Nanobody mutations against an ArnR1-like winged helix-turn-helix domain-containing protein

Target sequence: MVLVWNVAYMRSSFEIIAEILTTAKNGAKKTRIMYRCGLSYKFVQKYLDLLLETGLLMTGSSYHTTDKGMGFLRKYQNLELLLNTS

Starting nanobody, numbered sequentially along the chain: QVQLQESGGGLVQPGGSLRLSCAASGFISRTSYLSWVRQAPGEGREWVSGIFVAAGITDYADSVKGRFTIARDNVKNTLYLLMDSLKSDDTAVYYCAKGDFGDIGPGGLDFDSWGQGTQVTVSS

All structures and effects here are computed predictions, with nothing measured at the bench.

1. The binder mutation p.Phe111Ala is expected to hurt relative to the starting design, which remains the template. In CDR3, Phe111 rests against target Leu3 and Trp5. The alanine design cannot be placed reliably on the target, suggesting that a methyl group is too small to cover these hydrophobic loop residues.

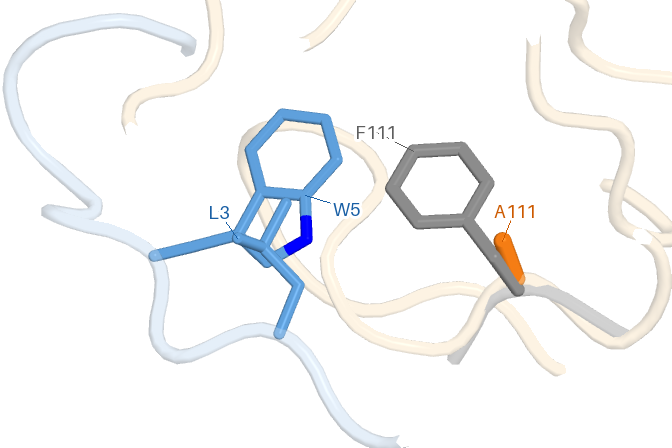
Binder p.Phe111Ala overlaid on the template pose, with the old side chain gray, the new one orange, and target Leu3 and Trp5 blue. The close-ups each come from a single predicted structure, whose polar contacts are dashed; some don't hold up in repeat predictions, and the text doesn't count them.

2. In CDR1, p.Tyr33Gly is expected to hurt badly. The template's Tyr33 lies against target Met10, while the glycine design has no dependable binding pose. Loss of the aromatic surface next to methionine is a plausible cause, as is a more flexible backbone.

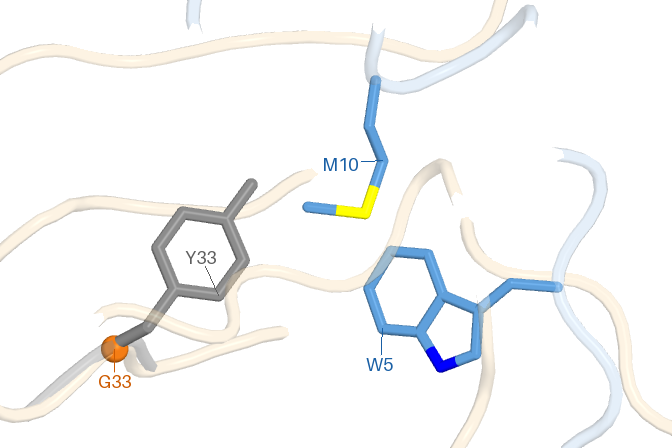
Binder p.Tyr33Gly overlaid on the template pose, near target Trp5 and Met10.

3. The CDR2 mutation p.Phe52Gly is expected to hurt severely. Binder Phe52 nestles among Ser13, Phe14, Ile17 and Leu50 on the target's helices. With glycine the arrangement of the complex becomes uncertain, probably because nothing is left to fill this largely hydrophobic site.

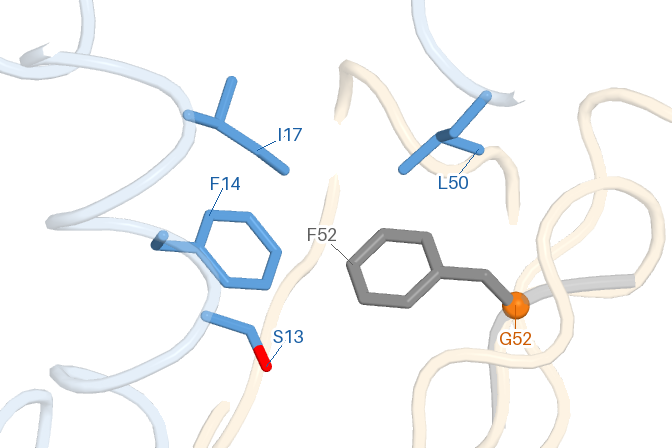
Binder p.Phe52Gly overlaid on the template pose, with target Ser13, Phe14, Ile17 and Leu50.

4. Also in CDR2, p.Ala55Asp is expected to hurt greatly. Binder Ala55 touches target Lys46 and Leu50. Aspartate could in principle pair with the lysine, but no trustworthy pose emerges. The cost of putting a larger, charged group beside leucine may outweigh that attraction.

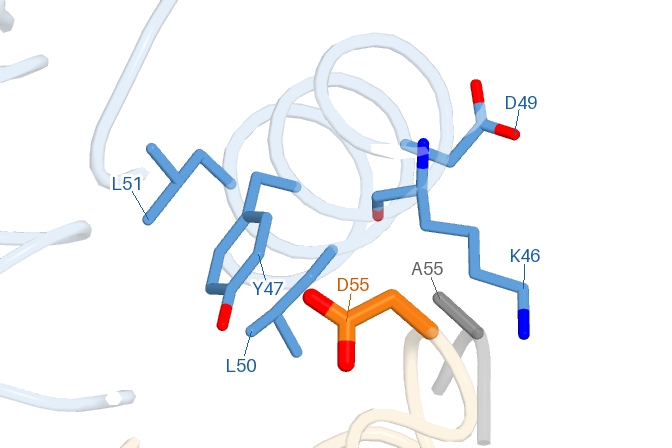
Binder p.Ala55Asp overlaid on the template pose, near target Lys46, Asp49 and Leu50.

5. Introducing p.Phe101Tyr in CDR3 is expected to hurt badly. The binder's Phe101 meets target Leu50, Thr54, Leu56 and Phe72. Tyrosine adds only a hydroxyl, yet the design no longer docks convincingly. This mostly nonpolar pocket may offer neither room nor a hydrogen-bond partner for it.

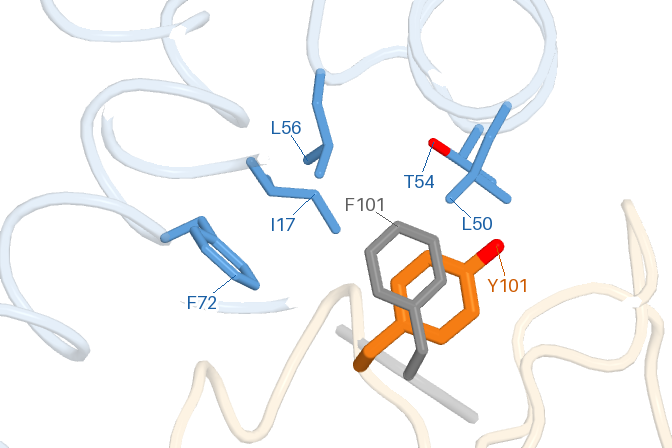
Binder p.Phe101Tyr among target Ile17, Leu50, Thr54, Leu56 and Phe72.

6. Together, p.Asp59Asn + p.Gly105Tyr are expected to hurt. In the template, CDR2 Asp59 hydrogen-bonds to target Ser13, and CDR3 Gly105 only grazes target Leu79. The new pose is too uncertain to read. Removing the charge could weaken the hydrogen bond, or tyrosine could crowd the loop, but the effects cannot be separated.

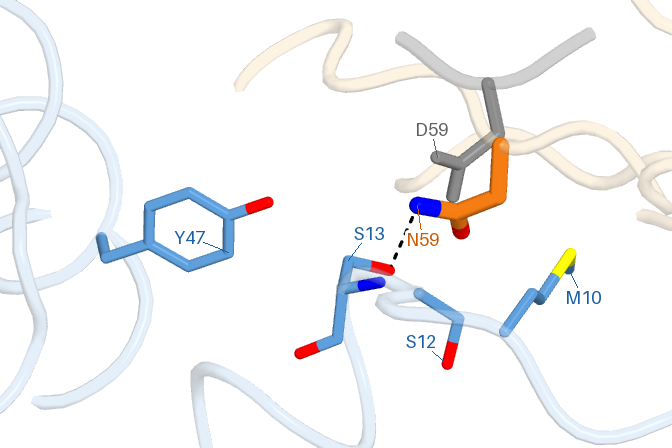
Binder p.Asp59Asn beside target Met10, Ser12, Ser13 and Tyr47.

7. In CDR1, p.Thr31Ser is expected to help, and this design becomes the template. Binder Thr31 sits against target Thr54, whereas serine, lacking the methyl group, just brushes it. Binder Leu109 also loses contact with target Phe14. These reduced contacts do not explain the gain.

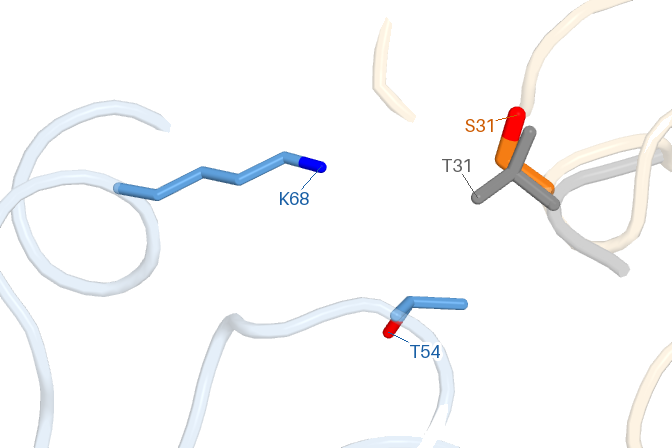
Binder p.Thr31Ser with target Thr54 and Lys68.

8. The neighbouring mutation p.Arg30Tyr is expected to hurt and is not kept. Binder Arg30 lies along target Glu53 and forms a salt bridge with it, while tyrosine merely skims target Thr54. Binder Arg45 and Trp114 also come away from target Leu3. Loss of the charge pair is the likeliest explanation.

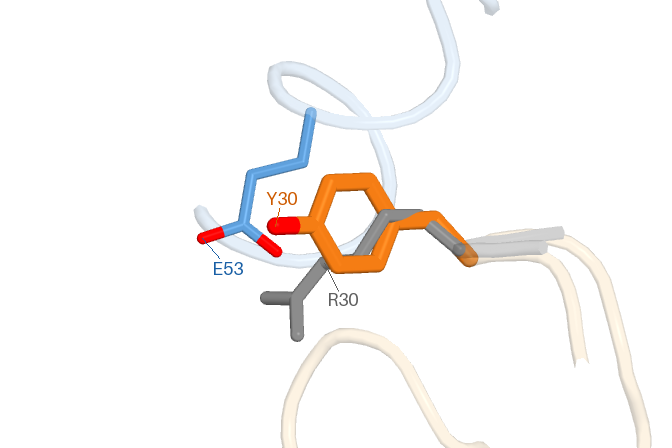
Binder p.Arg30Tyr beside target Glu53.

9. On the same template, p.Tyr33Trp is expected to hurt severely. Binder Tyr33 here contacts target Met10 and Phe14, but the tryptophan design finds no reliable placement. Since glycine also fares badly, the site seems to need a ring of about tyrosine's size, with little tolerance for a broader one.

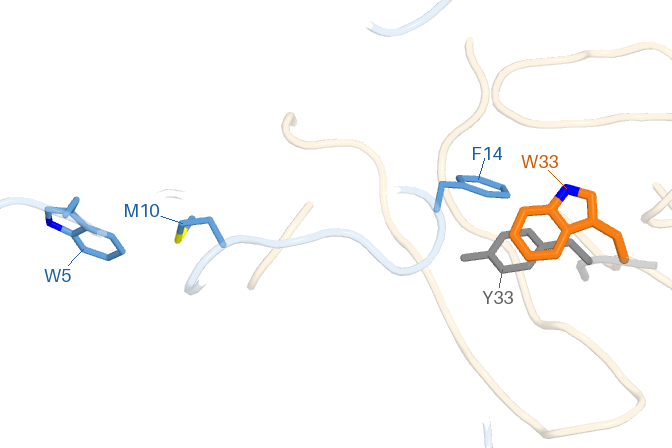
Binder p.Tyr33Trp near target Trp5, Met10 and Phe14.

10. Combining p.Arg30Met + p.Tyr33Ala in CDR1 is expected to hurt greatly. Methionine cannot form the binder's salt bridge to target Glu53, and alanine lacks the ring that meets target Met10 and Phe14. The resulting pose is unresolved. Both losses fit the earlier designs at these positions, though their shares here are unknown.

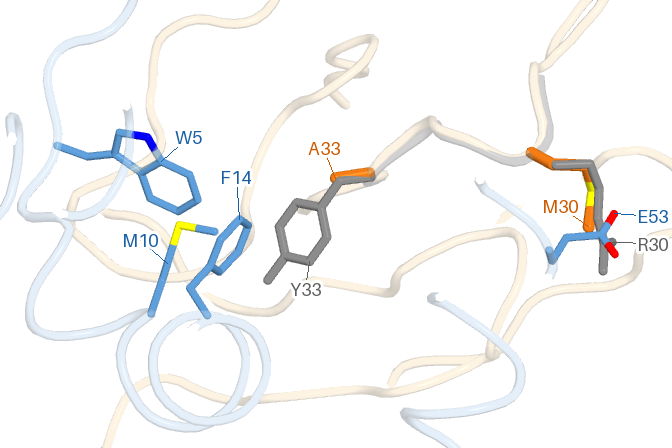
Binder p.Arg30Met + p.Tyr33Ala overlaid on the template pose, with target Trp5, Met10, Phe14 and Glu53.

11. In CDR2, p.Ala54Tyr is expected to hurt, so the template stands. Binder Ala54 touches target Glu53, and tyrosine extends this to Asp49 and Leu50. Meanwhile, binder Trp47 parts from target Met10, and binder Ile57 from target Leu50. The bulky ring may gain local contact at the expense of the fit elsewhere.

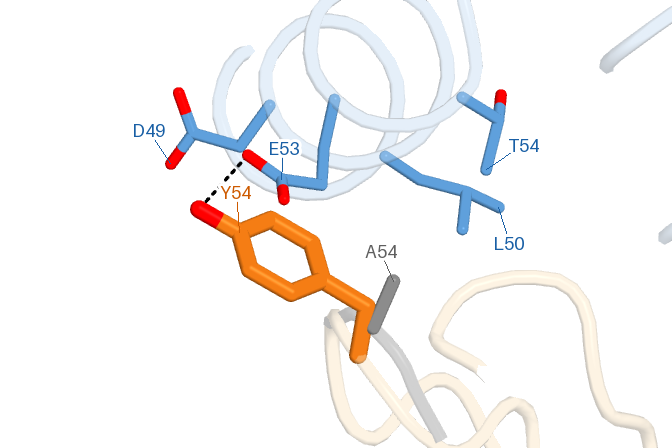
Binder p.Ala54Tyr alongside target Asp49, Leu50, Glu53 and Thr54.

12. The mutation p.Ile57Leu is expected to hurt and is set aside. Either side chain at this CDR2 position meets target Lys46, Tyr47 and Leu50. Binder Leu109 regains target Phe14, while binder Arg45 loses target Leu3. The contacts give no clear cause, although isoleucine's branching may suit the helix surface better.

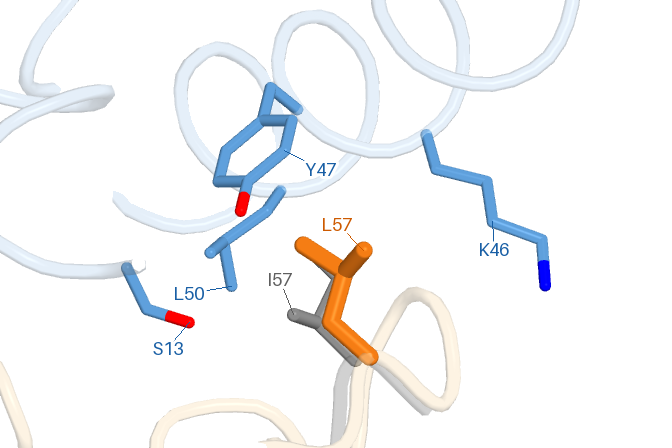
Binder p.Ile57Leu with target Ser13, Lys46, Tyr47 and Leu50.

13. In CDR3, p.Phe101Ser is expected to hurt badly. The template's Phe101 is surrounded by target Phe14, Leu50, Thr54, Leu56 and Phe72, and small, polar serine yields no credible complex. Taken with the tyrosine design, this suggests a pocket that needs a large, fully nonpolar occupant.

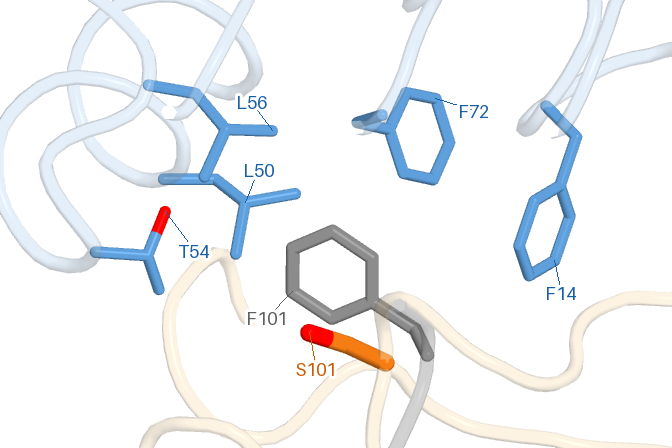
Binder p.Phe101Ser overlaid on the template pose, among target Phe14, Leu50, Thr54, Leu56 and Phe72.

14. The mutation p.Ile104Leu is expected to help and joins Ser31 in the template. In CDR3, Ile104 contacts target Phe14, Phe72, Tyr76 and Leu79. Leucine keeps the aromatic partners and trades Leu79 for target Lys75, while binder Trp114 loses target Leu3. Moving the branch point outward may fit this aromatic patch better without sacrificing hydrophobicity.

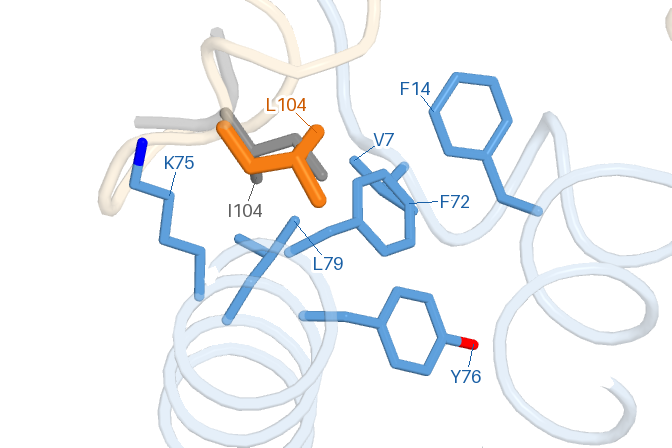
Binder p.Ile104Leu near target Phe14, Phe72, Lys75, Tyr76 and Leu79.

15. As a pair, p.Ala54Val + p.Gly102Leu are expected to help, and both enter the template. CDR2 Val54 keeps target Glu53 and adds Leu50. CDR3 Leu102 retains glycine's backbone hydrogen bond to target Lys75 and reaches target Leu56. Binder Ala55 shifts from target Leu50 to Lys46, and binder Leu104 leaves Lys75. Added hydrophobic contact with the target's leucines may explain the gain, but neither mutation is tested alone.

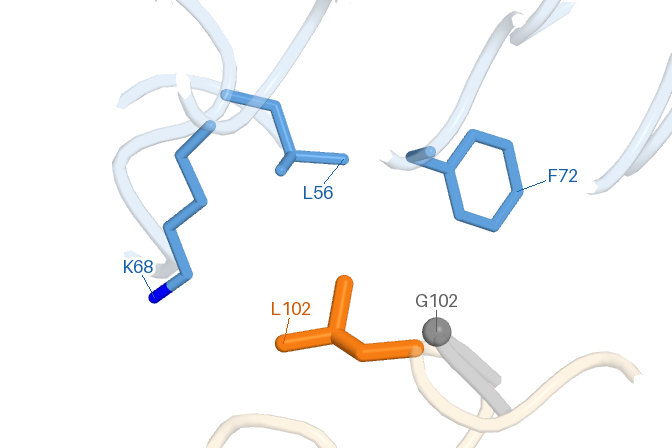
Binder p.Gly102Leu with target Leu56, Lys68 and Phe72.

16. In CDR3, p.Gly107Val is expected to make little difference, so the template keeps glycine. Binder Gly107 has only glancing contact with target Leu3, Val4 and Trp5. Valine settles against Val4, and binder Leu104 recovers target Lys75, but these added contacts bring no evident benefit.

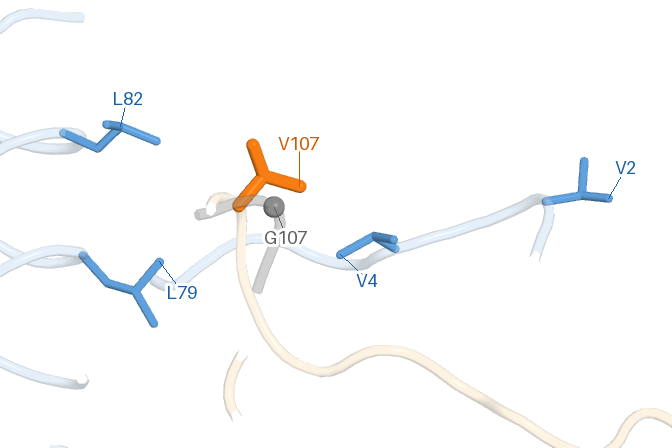
Binder p.Gly107Val near target Val2, Val4, Leu79 and Leu82.

17. Making p.Phe52Met + p.Gly107Thr is expected to hurt, and neither is retained. Binder Met52 keeps target Phe14 and Leu50 but loses the ring's contacts with Ser13 and Ile17. Binder Thr107, like glycine, only brushes target Leu3, Val4 and Trp5, now along with Val2, Leu79 and Leu82. Binder Leu102 gains target Thr54 but loses its backbone hydrogen bond to Lys75. Poorer filling at position 52 would agree with design 3, though the cause is not isolated.

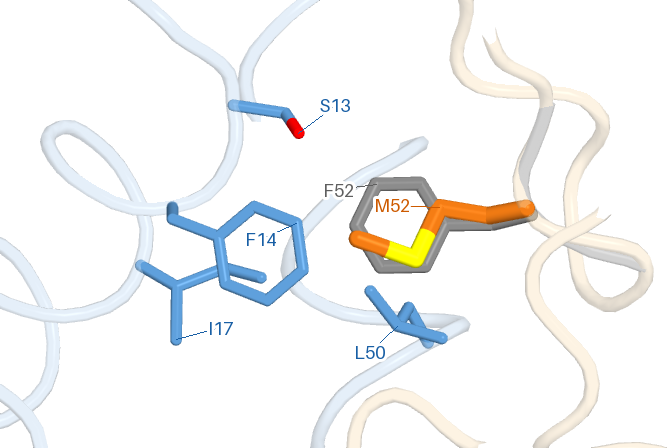
Binder p.Phe52Met among target Ser13, Phe14, Ile17 and Leu50.

The best overall is design 15, which carries p.Thr31Ser + p.Ala54Val + p.Gly102Leu + p.Ile104Leu. Together these are expected to help greatly relative to the start, and the interface is predicted with confidence.

Final sequence: QVQLQESGGGLVQPGGSLRLSCAASGFISRSSYLSWVRQAPGEGREWVSGIFVVAGITDYADSVKGRFTIARDNVKNTLYLLMDSLKSDDTAVYYCAKGDFLDLGPGGLDFDSWGQGTQVTVSS

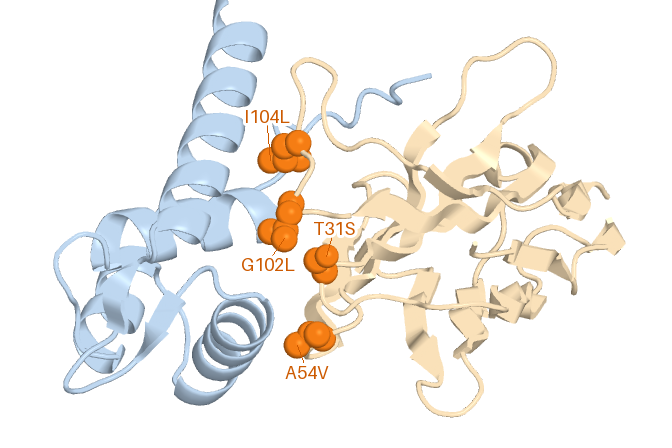
The whole final complex, with the target pale blue, the binder pale orange, and side chains that differ from the start as orange spheres.

For this target, the predictions favor closely fitted aromatic side chains around its Phe14 and Leu50. Binder Tyr33, Phe52 and Phe101 appear to carry the interface, supported by Phe111, which starts out against the target's N-terminal loop. Among polar contacts, they favor keeping binder Arg30 paired with target Glu53 and, less certainly, binder Asp59 hydrogen-bonded to target Ser13.

Around that core, the predictions favor aliphatic binder residues of particular shapes: alanine at 55, isoleucine at 57, leucine at 104, and valine at 54 together with leucine at 102. Serine is preferred to threonine at 31, and valine at 107 offers nothing over glycine. They argue against removing the key rings, enlarging Tyr33, adding a hydroxyl to Phe101, neutralizing Arg30, or placing aspartate at 55 or tyrosine at 54. Extra contact alone does not ensure better predicted binding, and how each side chain fits seems to matter more.